Biochemist: We have an antibody Fv against a zinc finger domain-containing protein from Actinomycetes. Residues are numbered sequentially along each chain shown.
Target sequence: MNRVDIPEILELVGISATDIAITHWHTTIGHLGIATVREAIEIHQRANTFLPTAREILDIAADIHERDNPTLQPARRHAVMTAYTLTGSLNHACPRCGAKPGDTCTAVTGLEAHAPCVARLTRKTVAA
Starting antibody, heavy and light chains: VH: QVQLKQSGPGLVQPSQSLSITCTVSGFQLEESSVHWVRQSPGKGLEWLGVIRAADYESYNTPFTSRLSINKDNSKSQVFFKMNSLQSNDTAIYYCARGSYGSLSAMEYWGQGTLVTVSA VL: DILLTQSPVILSVSPGERVSFSCRASQSSDDRLHWYQQRTNGSPRLLIKYVDELESGIPSRFSGSGSGTDFTLSINSVESEDIADYYCQQRIGRLRTFGAGTKLELK

The two are predicted to dock like this:
């Protein structure tokens, strides 16, 4: 956002739009989009009775960005961990891949598998 | 009067699971984040993860496969569960409230839970 | 790697002296750097957030300064109650990282 947008932001926060305040806020949050900054102010105002600092708004904006830009790994791992949790599969070794209790299963590539091995889910030897 | 009270100390055998309950008062879990941090002689203070007001979690990279943080807003409780503990997981485990609902600073801390993993 | 290097490891001072704690970050965090005090058998206590913002209830003898990757915590006149370990902590993206700490002790 541009320096000319900062007085509106300061009004939303409840801070007087002095030249010092405008410069400080623009330097700190000026690289952010105005919609993101408005949402960050709203979040702060719901959780707190004190006026936010520009640095607090910057930090909340980082949380908004993380919410809106999830990494593929967290979504995939959540599904994988759900499967382990529902079955109790971490409580014993995997008879197929050899994963120890507490470790997730390993694909043939050496990377973490997308799901528990079927043999692990049944808690039986592979020979059955 | 913000307070975070943790469940008591634990002795855990290798490869077993750890569960800690953090009961909060003086704020609502719907409006704030709760972090988990551990402290050990070998690694010092180590951030483990956070659960946000909106039930969105983030975990430190080494723990993503074995750590789960959940909460019950109506009971004002946060649940920490870590699987597959080894001797180097021996530490004091803390829950802490984020400053102003922020995820950056940890303003209020629980009393800590000493967890010992037998060798 | 994301690292916070605190120096020195131990500070030995007499009451009334000015003392400074150094924290050097391997990466800038846009001033998302915070300072904690931990007394023996106590939980960490937030002293200063965002480099220089003193927490409510913390004595004014504590102050913070710095920018970029180099940060300083100062106590302008050490009191016996200030004997503790001091940690810096930063946020980079989703991660939080602590320094190894500096121990403050009396001579």
């Amino acid at each position: 956002m541009n320096r000319v947008d900062i007085p509106e932001i300061l009004e939303l926060v409840g801070i007087s739009a002095t030249d010092i305040a405008i410069t400080h806020w623009h330097t700190t949050i000026g690289h952010l989009g105005i919609a993101t900054v408005r949402e960050a102010i709203e979040i702060h105002q719901r959780a707190n009775t004190f006026l936010p600092t520009a640095r607090e708004i910057l930090d909340i904006a980082a949380d908004i960005h993380e919410r809106d830009n999830p990494t593929l790994q967290p979504a995939r791992r959540h599904a994988v961990m759900t499967a382990y949790t529902l079955t109790g599969s971490l409580n014993h070794a995997c008879p197929r891949c050899g994963a120890k209790p507490g470790d997730t299963c390993t694909a043939v590539t050496g990377l973490e598998a997308h799901a528990p091995c079927v043999a692990r889910l049944t808690r039986k030897t592979v020979a059955a | 009067q913000v307070q975070l009270k943790q469940s008591g100390p634990g002795l855990v055998q290798p490869s077993q699971s750890l569960s800690i309950t953090c009961t909060v008062s003086g704020f609502q879990l719907e409006e704030s984040s709760v972090h988990w941090v551990r402290q050990s002689p070998g690694k010092g203070l180590e951030w483990l993860g956070v659960i946000r007001a909106a039930d969105y979690e983030s975990y430190n990279t080494p723990f993503t496969s074995r750590l789960s943080i959940n909460k019950d807003n109506s009971k004002s409780q946060v649940f920490f569960k870590m699987n597959s503990l080894q001797s180097n997981d021996t530490a004091i485990y803390y829950c802490a409230r984020g400053s102003y609902g922020s995820l950056s600073a940890m303003e209020y801390w629980g009393q800590g839970t000493l967890v010992t993993v037998s060798a | 790697d994301i690292l916070l290097t605190q120096s020195p490891v131990i500070l030995s001072v007499s009451p009334g002296e000015r003392v400074s704690f150094s924290c050097r970050a391997s990466q800038s965090s846009d001033d998302r750097l915070h300072w904690y005090q931990q007394r023996t058998n106590g939980s960490p206590r937030l002293l200063i957030k965002y480099v220089d913002e003193l927490e409510s209830g913390i004595p004014s003898r504590f102050s913070g300064s710095g920018s970029g990757t180099d940060f300083t915590l100062s106590i302008n006149s050490v009191e016996s109650e200030d004997i503790a370990d001091y940690y810096c902590q930063q946020r980079i993206g989703r991660l939080r990282t602590f320094g190894a700490g500096t121990k403050l002790e009396l001579k």
Which part of the target does it face?

Structural biologist: A mostly helical surface rich in charge. Target D59, D63, E66 and E56 are acidic, R55 is basic, and N48 and F50 lie in a loop. Heavy R52 and light R32, K49 and R91 form salt bridges with the acids, while light D31, D52 and E53 pair with R55. Every structure and outcome here is computed, by scoring interfaces that a model generates, and none is measured. Whether any mutant really binds is unknown.

Biochemist: First mutant: heavy R52F, in CDR-H2. How does it compare with the starting design?

Structural biologist: It is predicted to destabilize the complex strongly, so the start remains the running best. R52 forms a salt bridge with target E66, whereas F52 has no reliably modelled placement. Phenylalanine carries no charge to answer the glutamate, which probably explains the drop.

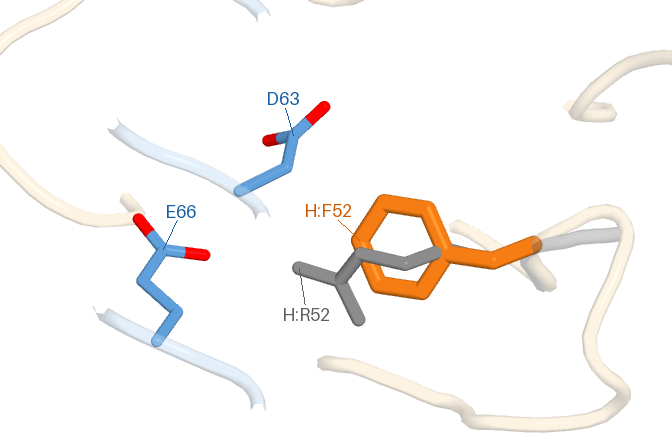
Heavy R52F, with the old side chain in gray, the new one in orange and target D63 and E66 in blue. Dashes in these pictures mark polar contacts in a single prediction; the text counts only contacts that most of the models share.

Biochemist: Next is light E53N/R94T, in CDR-L2 and CDR-L3.

Structural biologist: The predicted effect is negative, and the mutant is dropped. E53 pairs with target R55, though it also sits near the like-charged E56. R94 packs against E66 and hydrogen-bonds to the backbones of E66 and N69. Neither replacement is placed with confidence. Both remove a charge, a likely cause, but the two mutations can't be separated.

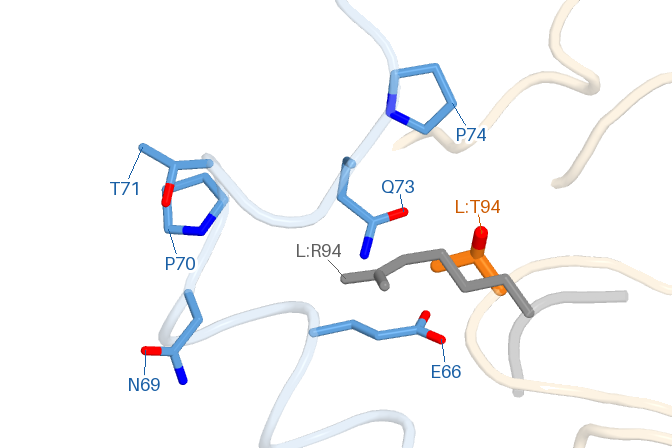
Light R94T near target E66, N69, T71 and P74.

Biochemist: And heavy Y100K/light R32Y, in CDR-H3 and CDR-L1?

Structural biologist: This one comes out behind in the prediction, and the running best stands. Heavy Y100 packs on target N48 and F50, and its backbone hydrogen-bonds to N48; light R32 has a salt bridge with D59. Lysine lacks the aromatic ring that suits F50, and tyrosine lacks arginine's charge. Either could be responsible, and the new interface is not modelled confidently.

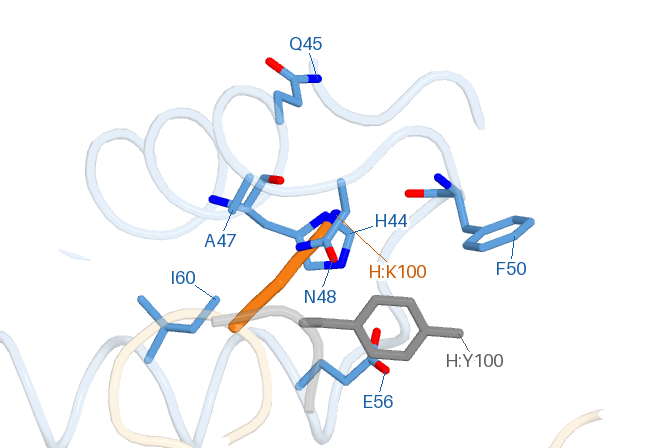
Heavy Y100K near target N48, F50, E56 and I60.

Biochemist: Light position 32 comes up again in heavy E31Q/light R32F, both mutations in first CDR loops.

Structural biologist: Predicted affinity rises, and this mutant becomes the running best. Light F32 gives up the salt bridge with target D59 but packs on L58, D59 and A62. Heavy residue 31 lies only at the edge of R46 and A47, before and after. A nonpolar ring suits L58 and A62, which may account for the gain, though the pose also shifts and the mutations came together.

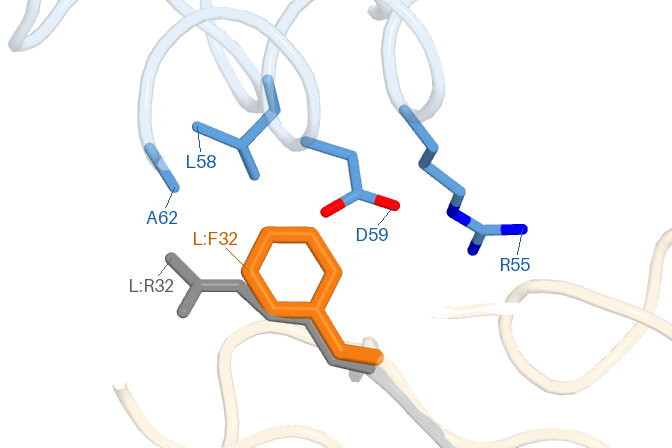
Light R32F near target R55, L58, D59 and A62.

Biochemist: Now heavy E57A alone, in CDR-H2.

Structural biologist: The mutant falls behind the running best in the prediction and is not kept. E57 is only marginally in reach of target P74 and R77, and A57 makes no lasting contact. Elsewhere, light E53 loses its hydrogen bond and packing with T53. Losing a negative charge near R77 may contribute, but the direct contacts explain little.

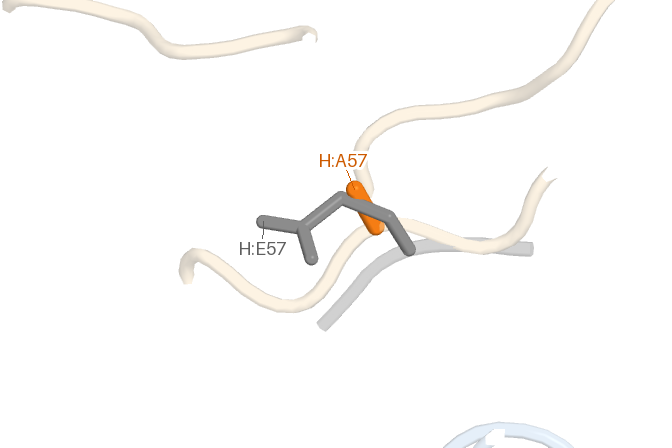
Heavy E57A, with no target residue close enough to be drawn.

Biochemist: What about heavy Y56P/light F32L, in CDR-H2 and CDR-L1?

Structural biologist: The predicted effect is neutral, so the running best is unchanged. Heavy Y56 loses hydrogen bonds to D63 and to the backbones of D63 and R67, while P56 still packs on R67. Light L32 keeps only D59 of the three residues F32 touches. A new salt bridge between light R96 and D63 may offset some of these losses.

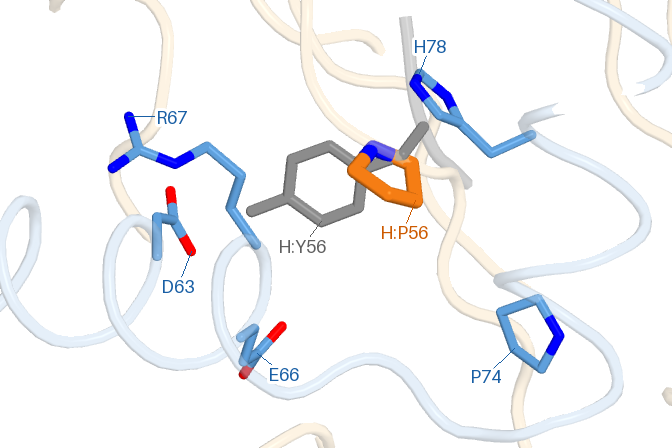
Heavy Y56P near target D63, E66, R67 and P74.

Biochemist: Then heavy S104A/light R91G, one mutation in each third CDR loop.

Structural biologist: Predicted affinity falls steeply, and the mutant is set aside. Heavy S104 hydrogen-bonds to target D59 through both backbone and side chain. Light R91 forms salt bridges with D59 and E66 and hydrogen-bonds to the D59 backbone. Neither replacement holds a steady contact, and the pose changes. Losing polar and charged partners for the acids is a plausible reason, with the blame unassigned.

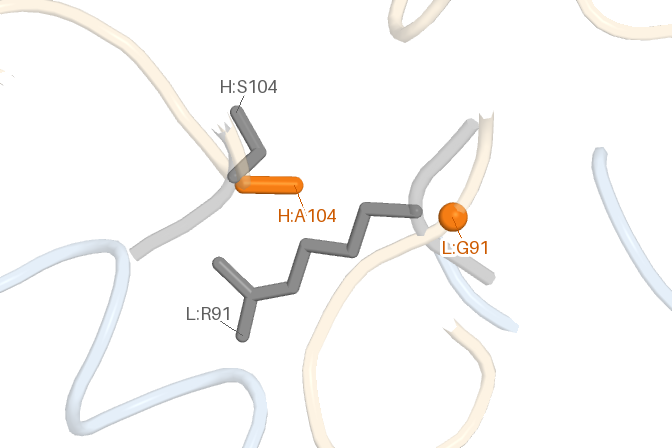
Heavy S104A and light R91G, with no target residue close enough to be drawn.

Biochemist: Heavy Y100R/S104F puts both mutations in CDR-H3.

Structural biologist: The complex is predicted to be strongly destabilized, and the running best holds. Y100 packs on N48 and F50, and S104 hydrogen-bonds to D59; neither new side chain is confidently placed. Arginine lacks tyrosine's ring and phenylalanine lacks serine's polarity, so both swaps look ill-suited, but their shares are unknown.

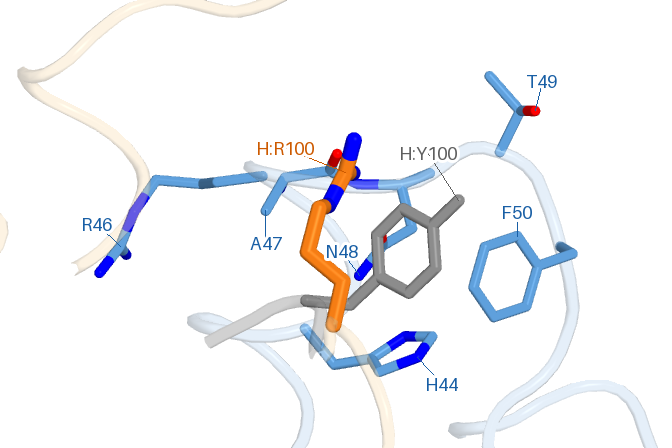
Heavy Y100R near target H44, R46, N48 and F50.

Biochemist: Heavy L103G, also in CDR-H3, strips a side chain away entirely.

Structural biologist: It comes out ahead in the prediction and is carried forward as the new running best. L103 packs on target D63, while G103 merely comes near D59. A greasy leucine is a poor match for a charged aspartate, so little may be lost with it. The contacts don't show where the gain itself comes from.

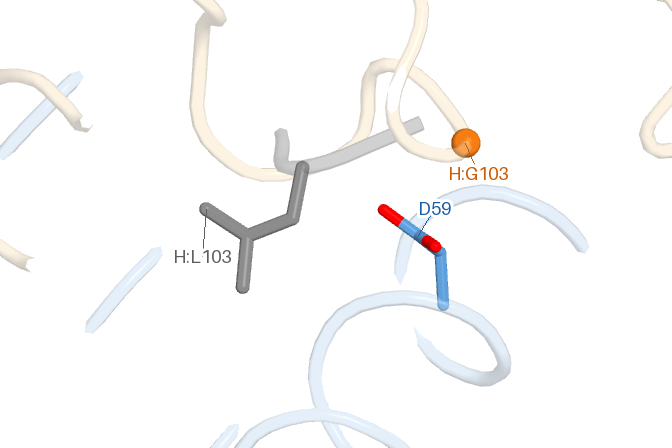
Heavy L103G near target D59.

Biochemist: Light R91A/R96T changes two arginines in CDR-L3.

Structural biologist: The predicted effect is strongly negative, and the mutant is rejected. R91 bridges to D59, D63 and E66, packs on A62 and hydrogen-bonds to the D59 backbone; R96 is only just within reach of D63. Neither new residue has a trustworthy placement. Removing positive charge from an acidic patch probably hurts, but the pair isn't separated.

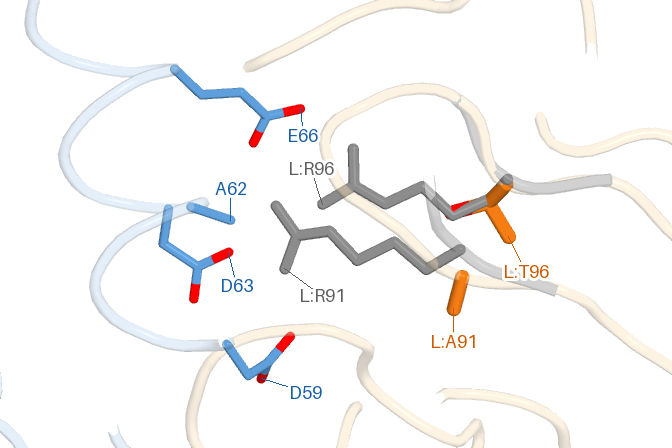
Light R91A/R96T near target D59, A62, D63 and E66.

Biochemist: Heavy S102P, in CDR-H3, comes by itself.

Structural biologist: Predicted affinity drops heavily, and the running best stays. S102 makes only a marginal approach to D59, so there is little contact to lose. P102 is not placed reliably. Proline's rigidity may disturb the loop, but the contacts can't confirm that.

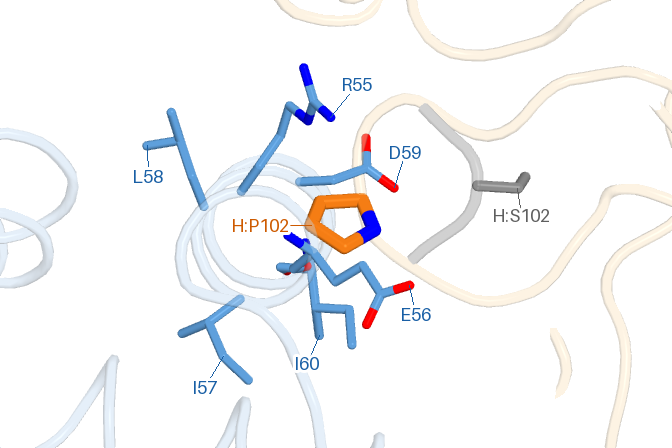
Heavy S102P near target E56, L58, D59 and I60.

Biochemist: Heavy G101Y/S104R adds two larger side chains to that loop.

Structural biologist: This mutant lands far behind in the prediction and is discarded, despite new contacts. Y101 packs on target I43. R104 packs on E56 and forms a salt bridge with it, and its backbone hydrogen-bonds to D59. The added bulk may force the shift seen in the pose, but the listed contacts alone don't explain the result.

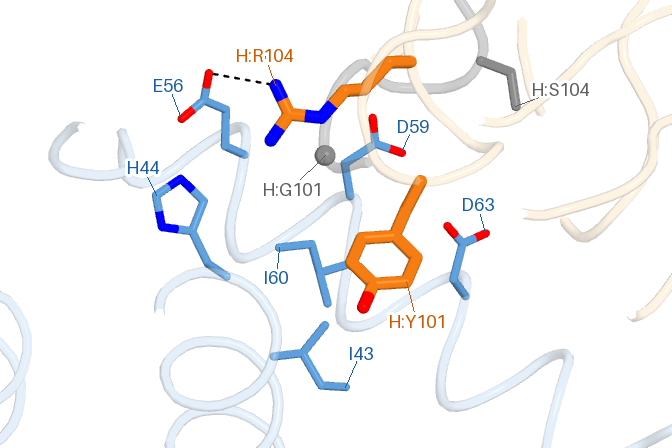
Heavy G101Y/S104R near target I43, E56, D59 and I60.

Biochemist: Heavy Y56W/S102P combines a CDR-H2 mutation with the proline tried alone earlier.

Structural biologist: The pair is predicted to stabilize the complex, and it becomes the running best. W56 packs on D63, E66 and R67, where Y56 packs on only the last two. P102 now packs on I43 and I60, a nonpolar match that may help. The pose shifts, and heavy Q31 gains a hydrogen bond to the R46 backbone. Proline alone does badly, so its benefit appears to depend on W56; Y56W alone is untested.

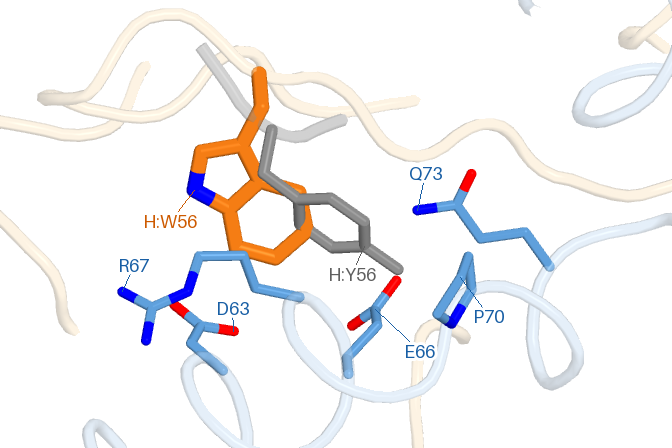
Heavy Y56W near target D63, E66, R67 and P70.

Biochemist: Heavy S104E/light D31Q, in CDR-H3 and CDR-L1?

Structural biologist: A large predicted loss, so nothing is carried forward. Heavy S104 hydrogen-bonds to D59, and light D31 has a salt bridge with R55; the replacements lack confident placements. E104 would bring negative charge towards an aspartate, and Q31 cannot keep a salt bridge. Both are likely handicaps, not separable here.

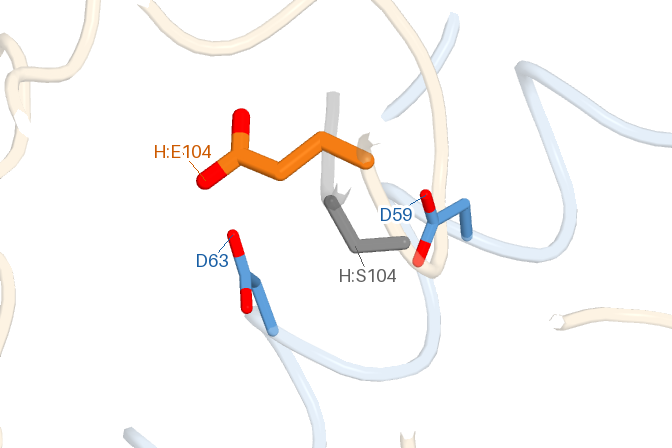
Heavy S104E near target D59 and D63.

Biochemist: Heavy Q31G/light E53T, in CDR-H1 and CDR-L2.

Structural biologist: The complex is predicted to be much less stable, and the running best remains. Heavy Q31 hydrogen-bonds to the R46 backbone and packs on R46 and A47, while light E53 pairs with R55. Glycine has no side chain to do the first job, and threonine no charge for the second. Which matters more is unclear.

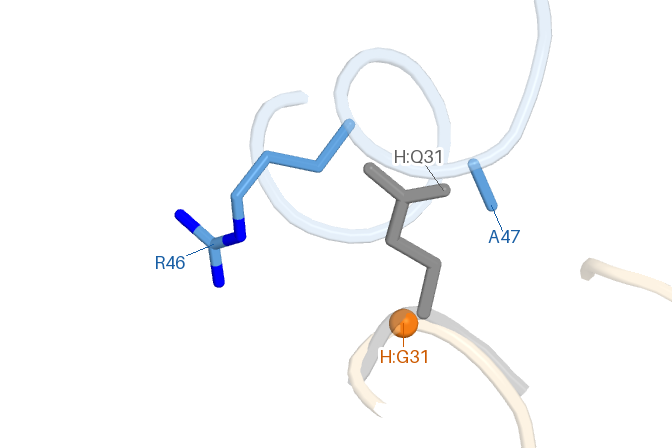
Heavy Q31G near target R46 and A47.

Biochemist: Heavy S58D/light F32V, in CDR-H2 and CDR-L1.

Structural biologist: Predicted affinity falls sharply, and the mutant is left behind. Heavy S58 has no steady target contact. Light F32 packs on L58, D59 and A62, and smaller, non-aromatic valine probably covers them less well. The aspartate could also contribute, and neither new side chain is placed with confidence.

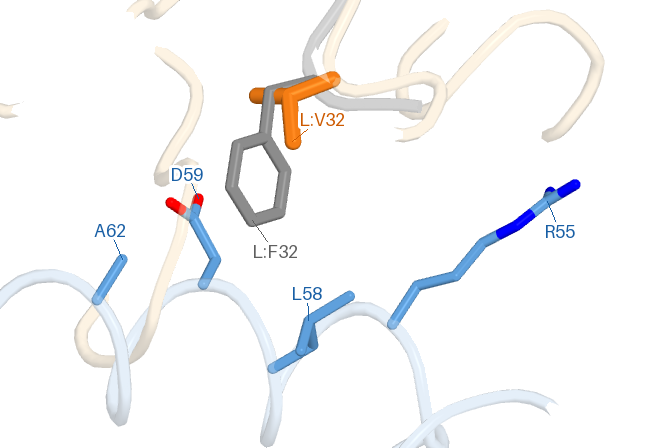
Light F32V near target R55, L58, D59 and A62.

Biochemist: And heavy S58G/light R94K, in CDR-H2 and CDR-L3?

Structural biologist: The predicted effect is negative, and the running best is kept. Heavy residue 58 lacks a steady contact either way, and light R94 and K94 both pack on E66. Charge is preserved, yet the pose shifts; the contacts don't explain the loss.

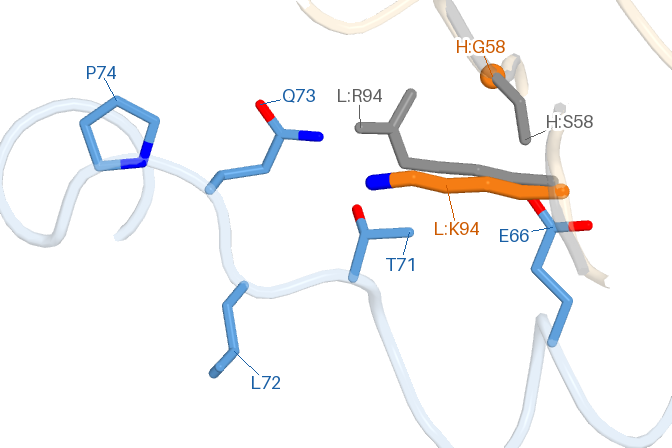
Heavy S58G/light R94K near target E66, T71, Q73 and P74.

Biochemist: So which design finishes best?

Structural biologist: The one that gained heavy Y56W/S102P, on top of heavy E31Q, light R32F and heavy L103G. Its predicted improvement over the start is large, and its interface is modelled confidently.
Final antibody, heavy and light chains: VH: QVQLKQSGPGLVQPSQSLSITCTVSGFQLEQSSVHWVRQSPGKGLEWLGVIRAADWESYNTPFTSRLSINKDNSKSQVFFKMNSLQSNDTAIYYCARGSYGPGSAMEYWGQGTLVTVSA VL: DILLTQSPVILSVSPGERVSFSCRASQSSDDFLHWYQQRTNGSPRLLIKYVDELESGIPSRFSGSGSGTDFTLSINSVESEDIADYYCQQRIGRLRTFGAGTKLELK

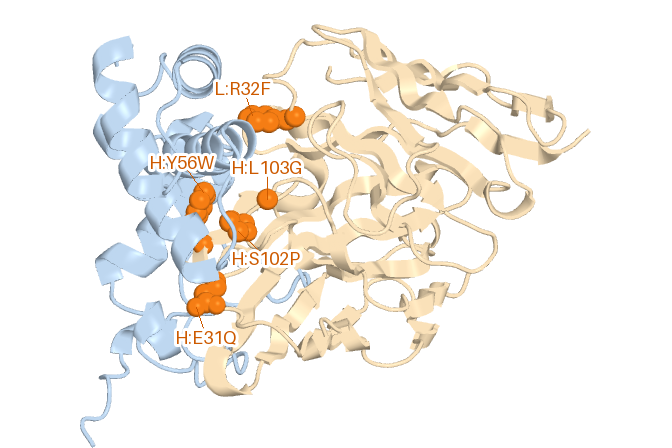
The whole final complex, with the target in pale blue, the binder in pale orange and the side chains that differ from the start as orange spheres.

Biochemist: What does this target want from a binder?

Structural biologist: The predictions favor positive charge facing the acidic patch. Heavy R52 is the clearest case, since its loss was tested alone; light R91 is supported only by paired mutations. Light D31 and E53 suit R55, again on paired evidence. At heavy 104, a small polar serine beside D59 is favored: alanine, phenylalanine, arginine and glutamate all fare much worse, though always with a partner mutation. Heavy Y100 looks best left aromatic beside F50. Light 32 favors phenylalanine over L58 and A62, with leucine roughly neutral and valine poor in their pairs. Tryptophan at heavy 56 and proline at 102 are favored together, but not that proline with tyrosine at 56. Glycine is favored over leucine at heavy 103. What to avoid is stripping charge from the salt bridges, or crowding the heavy third loop merely to add contacts.